# Shaping a minibinder against a ribosomal protein/NADH dehydrogenase domain

Our target comes from a eukaryotic ribosomal protein/NADH dehydrogenase domain-containing protein: MAWRASLSRSVKEIRFLFCQSSPASAPAREFVKKNYADIKTSNPSLPFLVRECSGVEPQLWARYDMGVERCVSLGGLTEAQIDKKLEDLAKAG

Our starting design is a minibinder of 92 residues: GKKYTIDAEVWEKKDGKIVLNFYLKDKHYEKPLNIDLESISDEEIKEKIKEDLIKVLKEDGIKKIKILKIEVQRLKILPLINANIELEIDDQ

Let's look at the site. The target offers a strand running from F48 to E52, a loop from P44 to P47 leading into it, and a helical surface that includes V32, K33, Y36 and K40. The binder meets these with several strands and a loop spanning its residues 75 to 78.

At each step we make one or two substitutions in the best design so far, which we call the reference. Every structure and every shift in binding comes from computation, not measurement.

## 1. E9D/I77F

With E9D/I77F in place, predicted binding stays level. On the binder's first strand, the shorter aspartate keeps the salt bridge to target K40 and the hydrogen bond to the target's F48 backbone, but no longer rests on its P47 and L49. In the loop, F77 covers target F18, V32 and K33 as isoleucine does, without the backbone hydrogen bond to target E52. We keep the starting design.

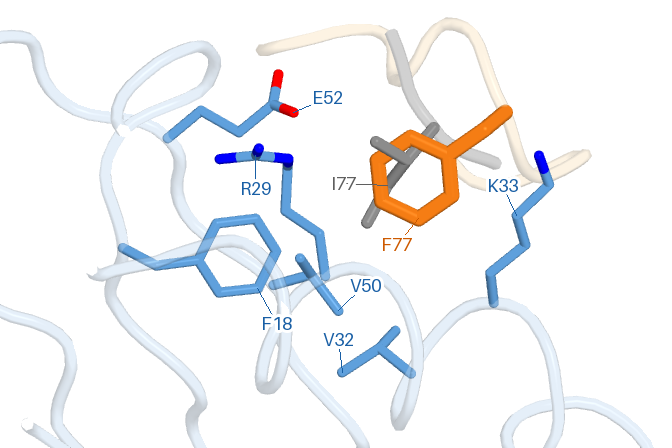
I77F beside target F18, V32 and K33, with the old side chain gray, the new one orange and target residues blue. These views use one predicted model apiece and draw its polar contacts as dashes; only those that persist from model to model count as bonds in the text.

## 2. H28Y/L75F

H28Y/L75F yields a binder predicted to grip the target about as firmly as the reference. On the third strand, Y28 keeps histidine's contact with target S45 and also reaches target P44, hydrogen bonding to its backbone. In the loop, F75 lies against target V50 and E52, just as leucine does. The larger rings seem to fit without a net benefit, so the reference stands.

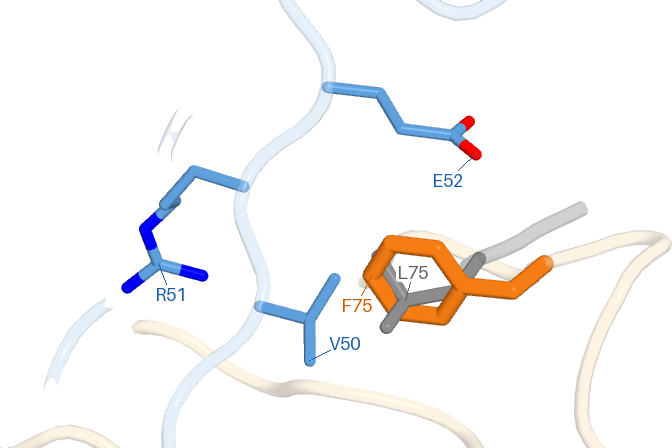
L75F beside target V50, R51 and E52.

## 3. N82G

Once we introduce N82G, binding is expected to increase. Asparagine on the binder's fifth strand hydrogen bonds to the backbone of target V50, whereas glycine only grazes target R51. That local loss doesn't explain the gain.

Farther off, binder W11 now meets target Y36, and binder K14 reaches target A37 and forms a salt bridge with target D38, although binder E9 loses its bond to the target's F48 backbone. The binder may be settling more favorably against the helical surface. This becomes our reference.

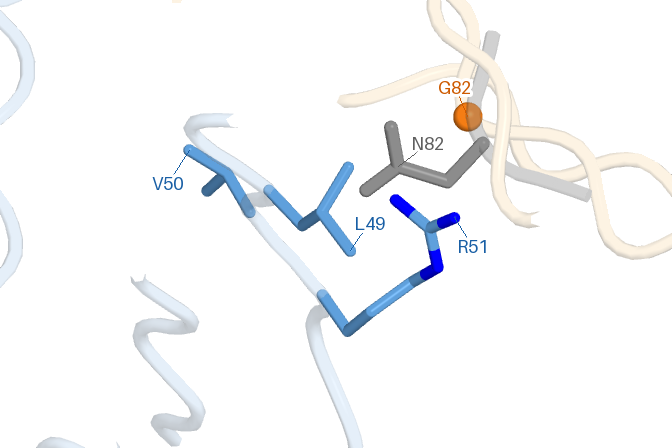
N82G beside target L49, V50 and R51.

## 4. E9L

E9L, applied to this binder, yields a far looser binder in the prediction. In the reference, binder E9 lies against target L49 and forms a salt bridge with target R51. Leucine cannot pair with a charge, which may contribute, but the variant's placement is too uncertain for us to describe new contacts. We keep glutamate.

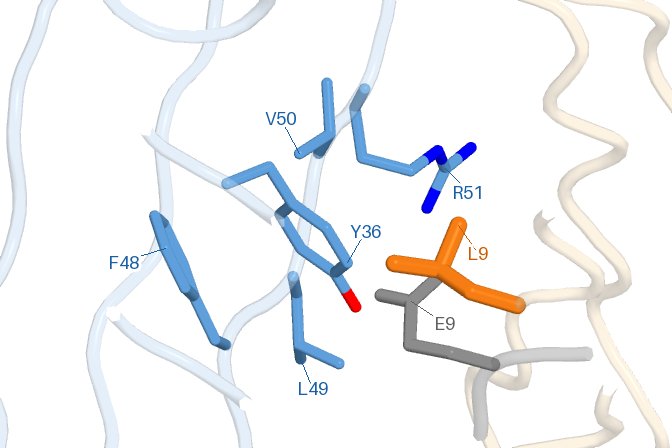
E9L with target Y36, L49 and R51.

## 5. H28N/G82N

In silico, the affinity of H28N/G82N improves over the reference. Binder N82 returns, and with it the hydrogen bond to the target's V50 backbone. Binder N28 keeps histidine's bond to the backbone of target P44 and its contact with target S45, while no longer pressing on the proline.

We carry both forward. The new reference differs from the start only by H28N, so asparagine appears helpful in this setting, perhaps as a compact partner for the target loop's backbone.

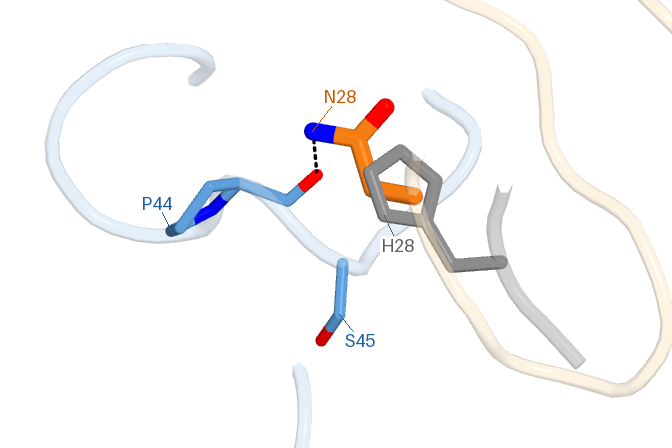
H28N beside target P44 and S45.

## 6. Y23R/L78V

The Y23R/L78V pair severely compromises predicted affinity. On the binder's second strand, Y23 hydrogen bonds to target K40 and rests on target L46 and P47. Arginine keeps the proline contact but turns to the target's K12, bonding to its backbone, and approaches the like charge of its R63.

In the loop, V78 keeps target Y36 and trades target K33 for V32, while binder K76 loses its backbone bond to target E52. Repulsion and a loosened loop are both plausible, and we can't separate them. We take neither substitution.

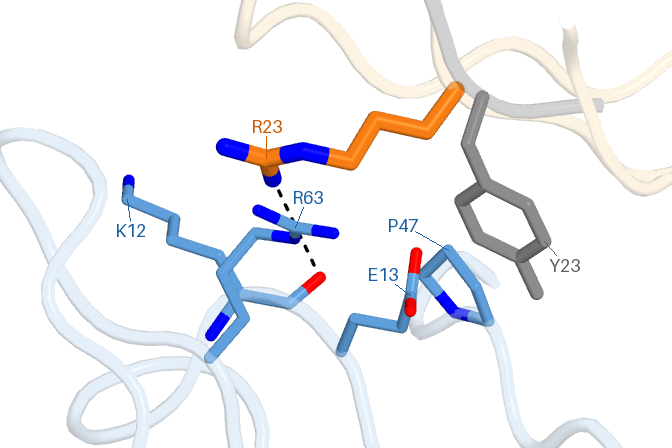
Y23R near target K12, P47 and R63, with the old binder overlaid on the new pose.

## 7. L75Y

With L75Y in place, modelled binding falls sharply. Tyrosine retains leucine's contacts with target V50 and E52 and even adds a hydrogen bond to the V50 backbone. Elsewhere, though, binder Q73 loses its bond to the target's E52 backbone, and binder Y23 its bond to target K40. Since phenylalanine is tolerated in step 2, alongside H28Y, the difficulty may lie in accommodating the hydroxyl. Leucine stays.

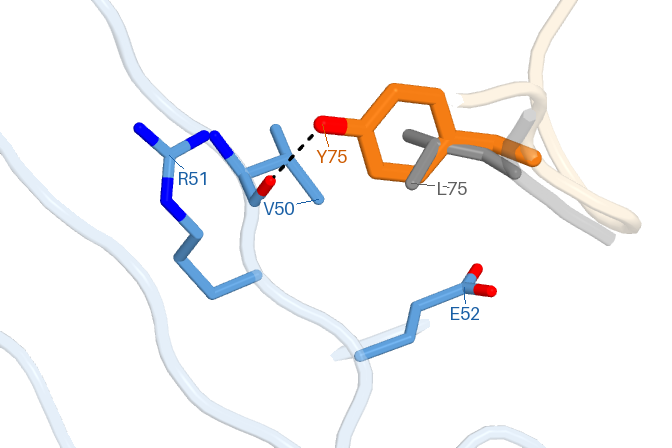
L75Y beside target V50, R51 and E52.

## 8. L75E

L75E yields a binder predicted to hold the target far less firmly than the reference. Glutamate still touches target V50, but where leucine lies against target E52, we now have neighboring negative charges. Binder Y23 also lets go of target K40, L46 and P47. Repulsion probably unsettles the wider interface, and we leave the reference as it is.

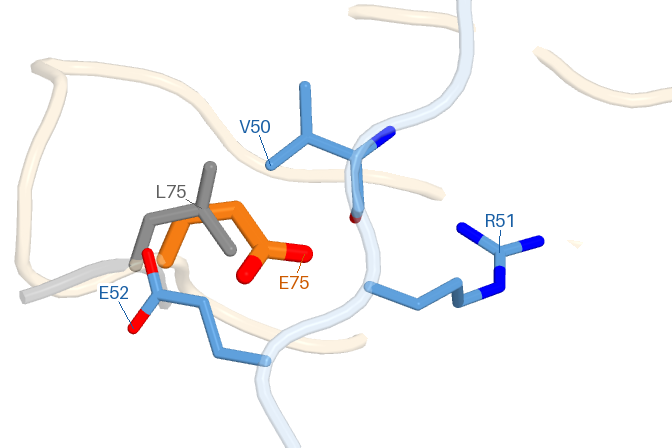
L75E beside target V50, R51 and E52.

## 9. L78M

When we turn to L78M, binding is expected to increase over the reference. Leucine in this binder loop contacts target K33 and Y36, and methionine holds both while extending to target V32. A long, flexible, nonpolar chain may follow this helical surface better. Meanwhile, binder I77 gives up target V32, and binder D7 gains a salt bridge to target R51. We adopt M78.

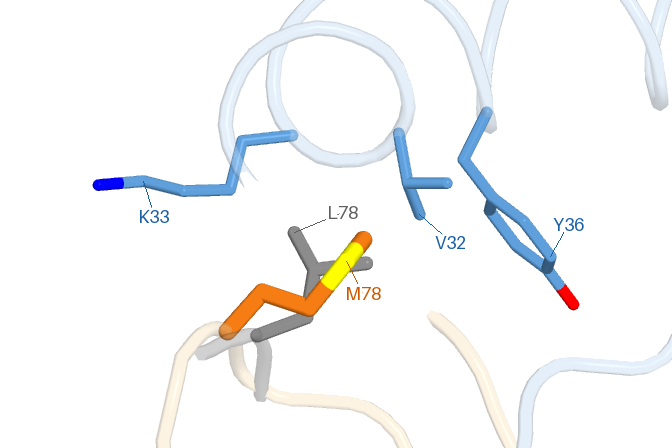
L78M beside target V32, K33 and Y36.

## 10. E9D/N28H

Applying E9D/N28H gives a binder computed to be about equivalent to the reference. Binder D9 keeps the salt bridge to target K40 and exchanges contact with target L49 for a hydrogen bond to target Y36. Binder H28 preserves the bond to the target's P44 backbone and leans on that proline too. These conservative changes seem to leave the polar anchoring intact, and we carry neither forward.

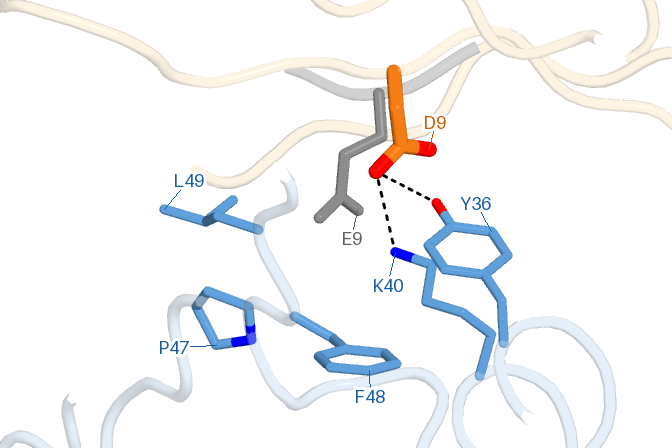
E9D with target Y36, K40 and L49.

## 11. K14M/I77L

In silico, the affinity of K14M/I77L declines relative to the reference. In a binder loop, M14 still touches target A37 but cannot make lysine's salt bridge to target D38. Binder L77 keeps isoleucine's contacts and adds target V32, while its neighbor M78 comes away from target V32 and K33. The cost could lie in the missing charge pair, the rearranged loop, or both. We keep K14 and I77.

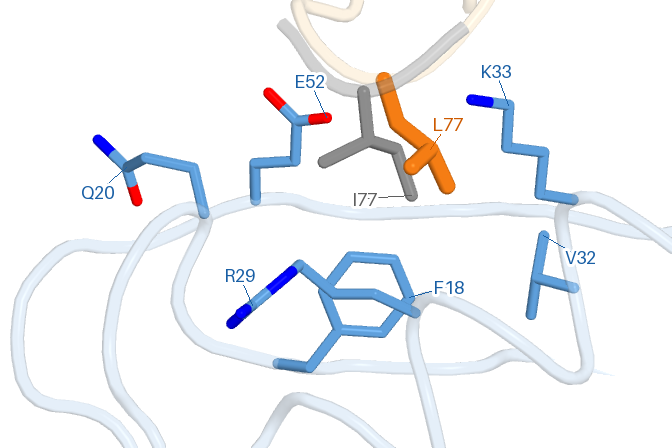
I77L among target F18, R29, V32 and K33.

## 12. N28H

The N28H substitution on its own leaves predicted affinity about unchanged. Both side chains hydrogen bond to the backbone of target P44 and touch target S45, and histidine's added contact with the proline brings no evident gain. The advantage of asparagine in step 5 therefore seems to depend on the rest of the binder. N28 remains in the reference.

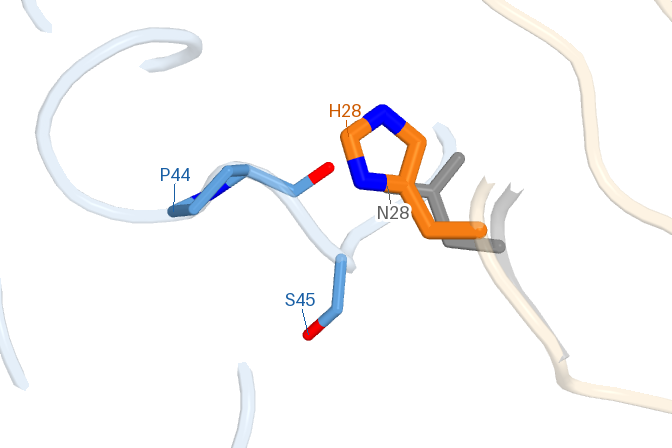
N28H beside target P44 and S45.

## 13. Y23N/Q73N

With Y23N/Q73N in place, predicted binding rises. Binder N23 gives up tyrosine's contacts with target K40, L46 and P47, and hydrogen bonds to the target's S45 backbone. On the fourth strand, N73 loses glutamine's contact and hydrogen bond with target E52 and rests on target R51.

Binder E9 now nestles against target K40 and F48, and binder L80 reaches target V50. Smaller side chains may let their neighbors fit more closely, though we can't credit either substitution alone. Both enter the reference.

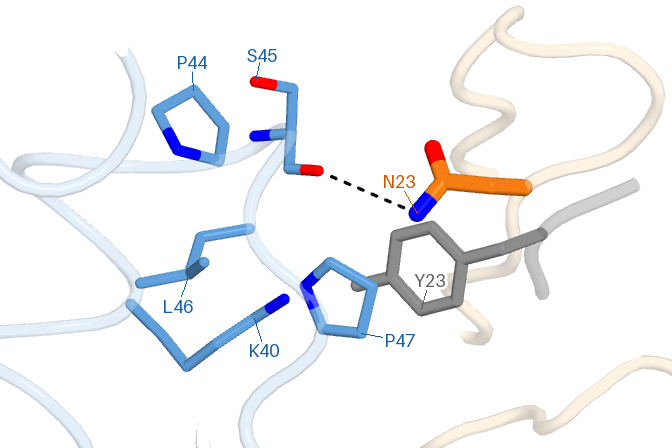
Y23N with target K40, S45, L46 and P47.

## 14. E9V

E9V yields a binder expected to grip about as firmly as the reference. Binder E9 has a salt bridge to target K40, hydrogen bonds to the target's Y36 and F48 backbone, and contact with its L49. Valine merely brushes that tyrosine. Binder N21 does pick up target K40, but the contacts don't really explain why so much can go at no apparent cost. We stay with E9.

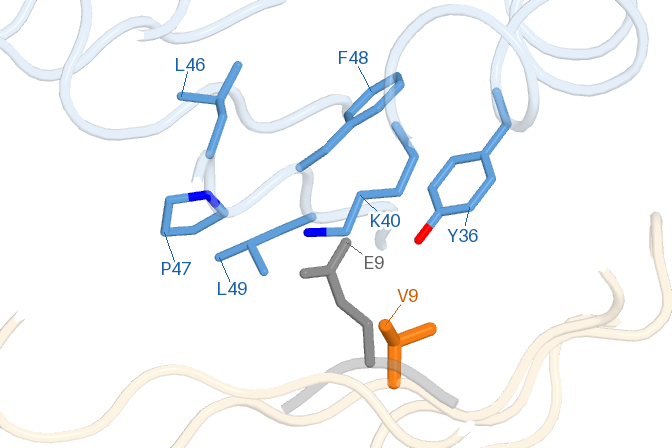
E9V with target Y36, K40, F48 and L49.

## 15. E9M

Once we try E9M, binding is expected to decrease. Methionine keeps the contact with target L49 and loses glutamate's polar interactions. Valine loses those too, so that can't be the whole story. Taken with leucine in step 4, this suggests that larger nonpolar side chains sit poorly near the target's charged K40 and R51. The reference is unchanged.

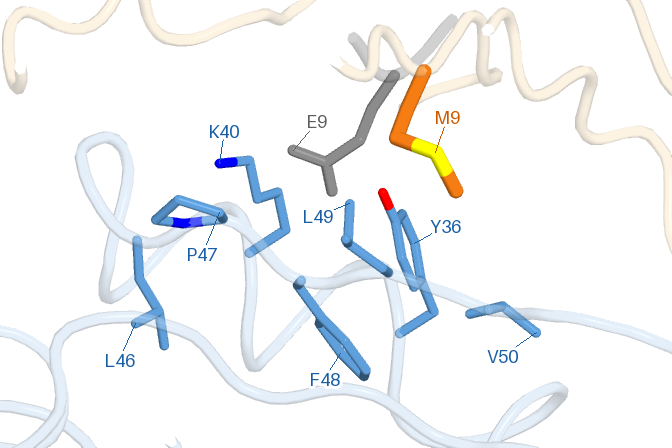
E9M with target Y36, K40, F48 and L49.

## 16. L75M

L75M, applied to the reference, yields a tighter binder in the prediction. Methionine lies against target V50 and E52 as leucine does, and nearby binder I77 now rests on E52 as well. The contacts change little, but an unbranched, uncharged chain may mold itself better to the target strand. We keep M75.

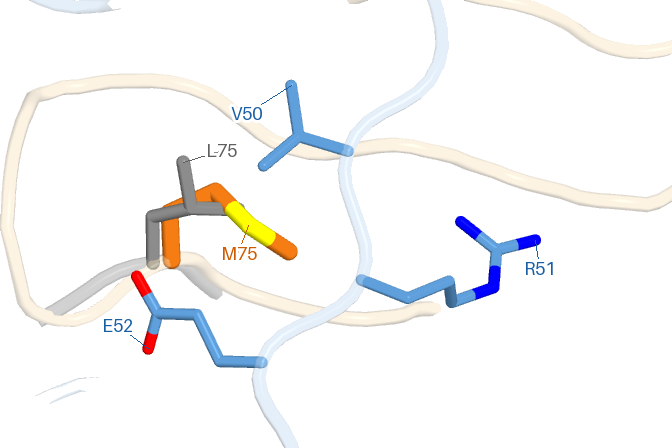
L75M beside target V50, R51 and E52.

## What this target wants

Our best design carries Y23N/H28N/Q73N/L75M/L78M and is predicted to bind far better than the start, with a confidently modelled interface.

Here is its sequence: GKKYTIDAEVWEKKDGKIVLNFNLKDKNYEKPLNIDLESISDEEIKEKIKEDLIKVLKEDGIKKIKILKIEVNRMKIMPLINANIELEIDDQ

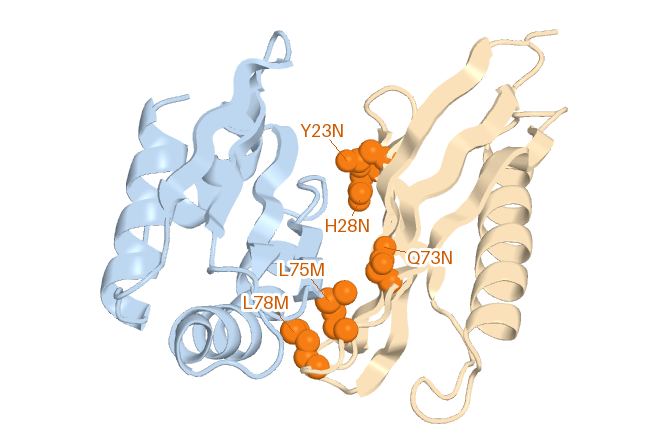
The final complex, with the target pale blue, the binder pale orange and side chains that differ from the start as orange spheres.

The predictions favor a binder loop with flexible, nonpolar side chains: M75 against target V50 and E52, and M78 against target V32, K33 and Y36. Between them, binder K76 and I77 make backbone hydrogen bonds to target E52, and I77 covers target F18.

Around that loop, they favor compact polar residues. Binder N23, N28 and N82 bond to the target backbone at S45, P44 and V50, respectively, and binder N73 rests on target R51. The evidence for N23 and N73 comes only as a pair, histidine can serve at 28, and glycine at 82 helps in the starting design. Along the helical surface, the binder retains W11 on target Y36, A37 and K40, and K14 paired with target D38. Binder position 9 accepts an acidic residue or the small valine.

Finally, the predictions argue against glutamate or tyrosine at binder position 75, leucine or methionine at 9, and the pairs Y23R/L78V and K14M/I77L. They suggest caution about bringing like charges together, and about assuming that an added hydrogen bond or a larger side chain means a better fit.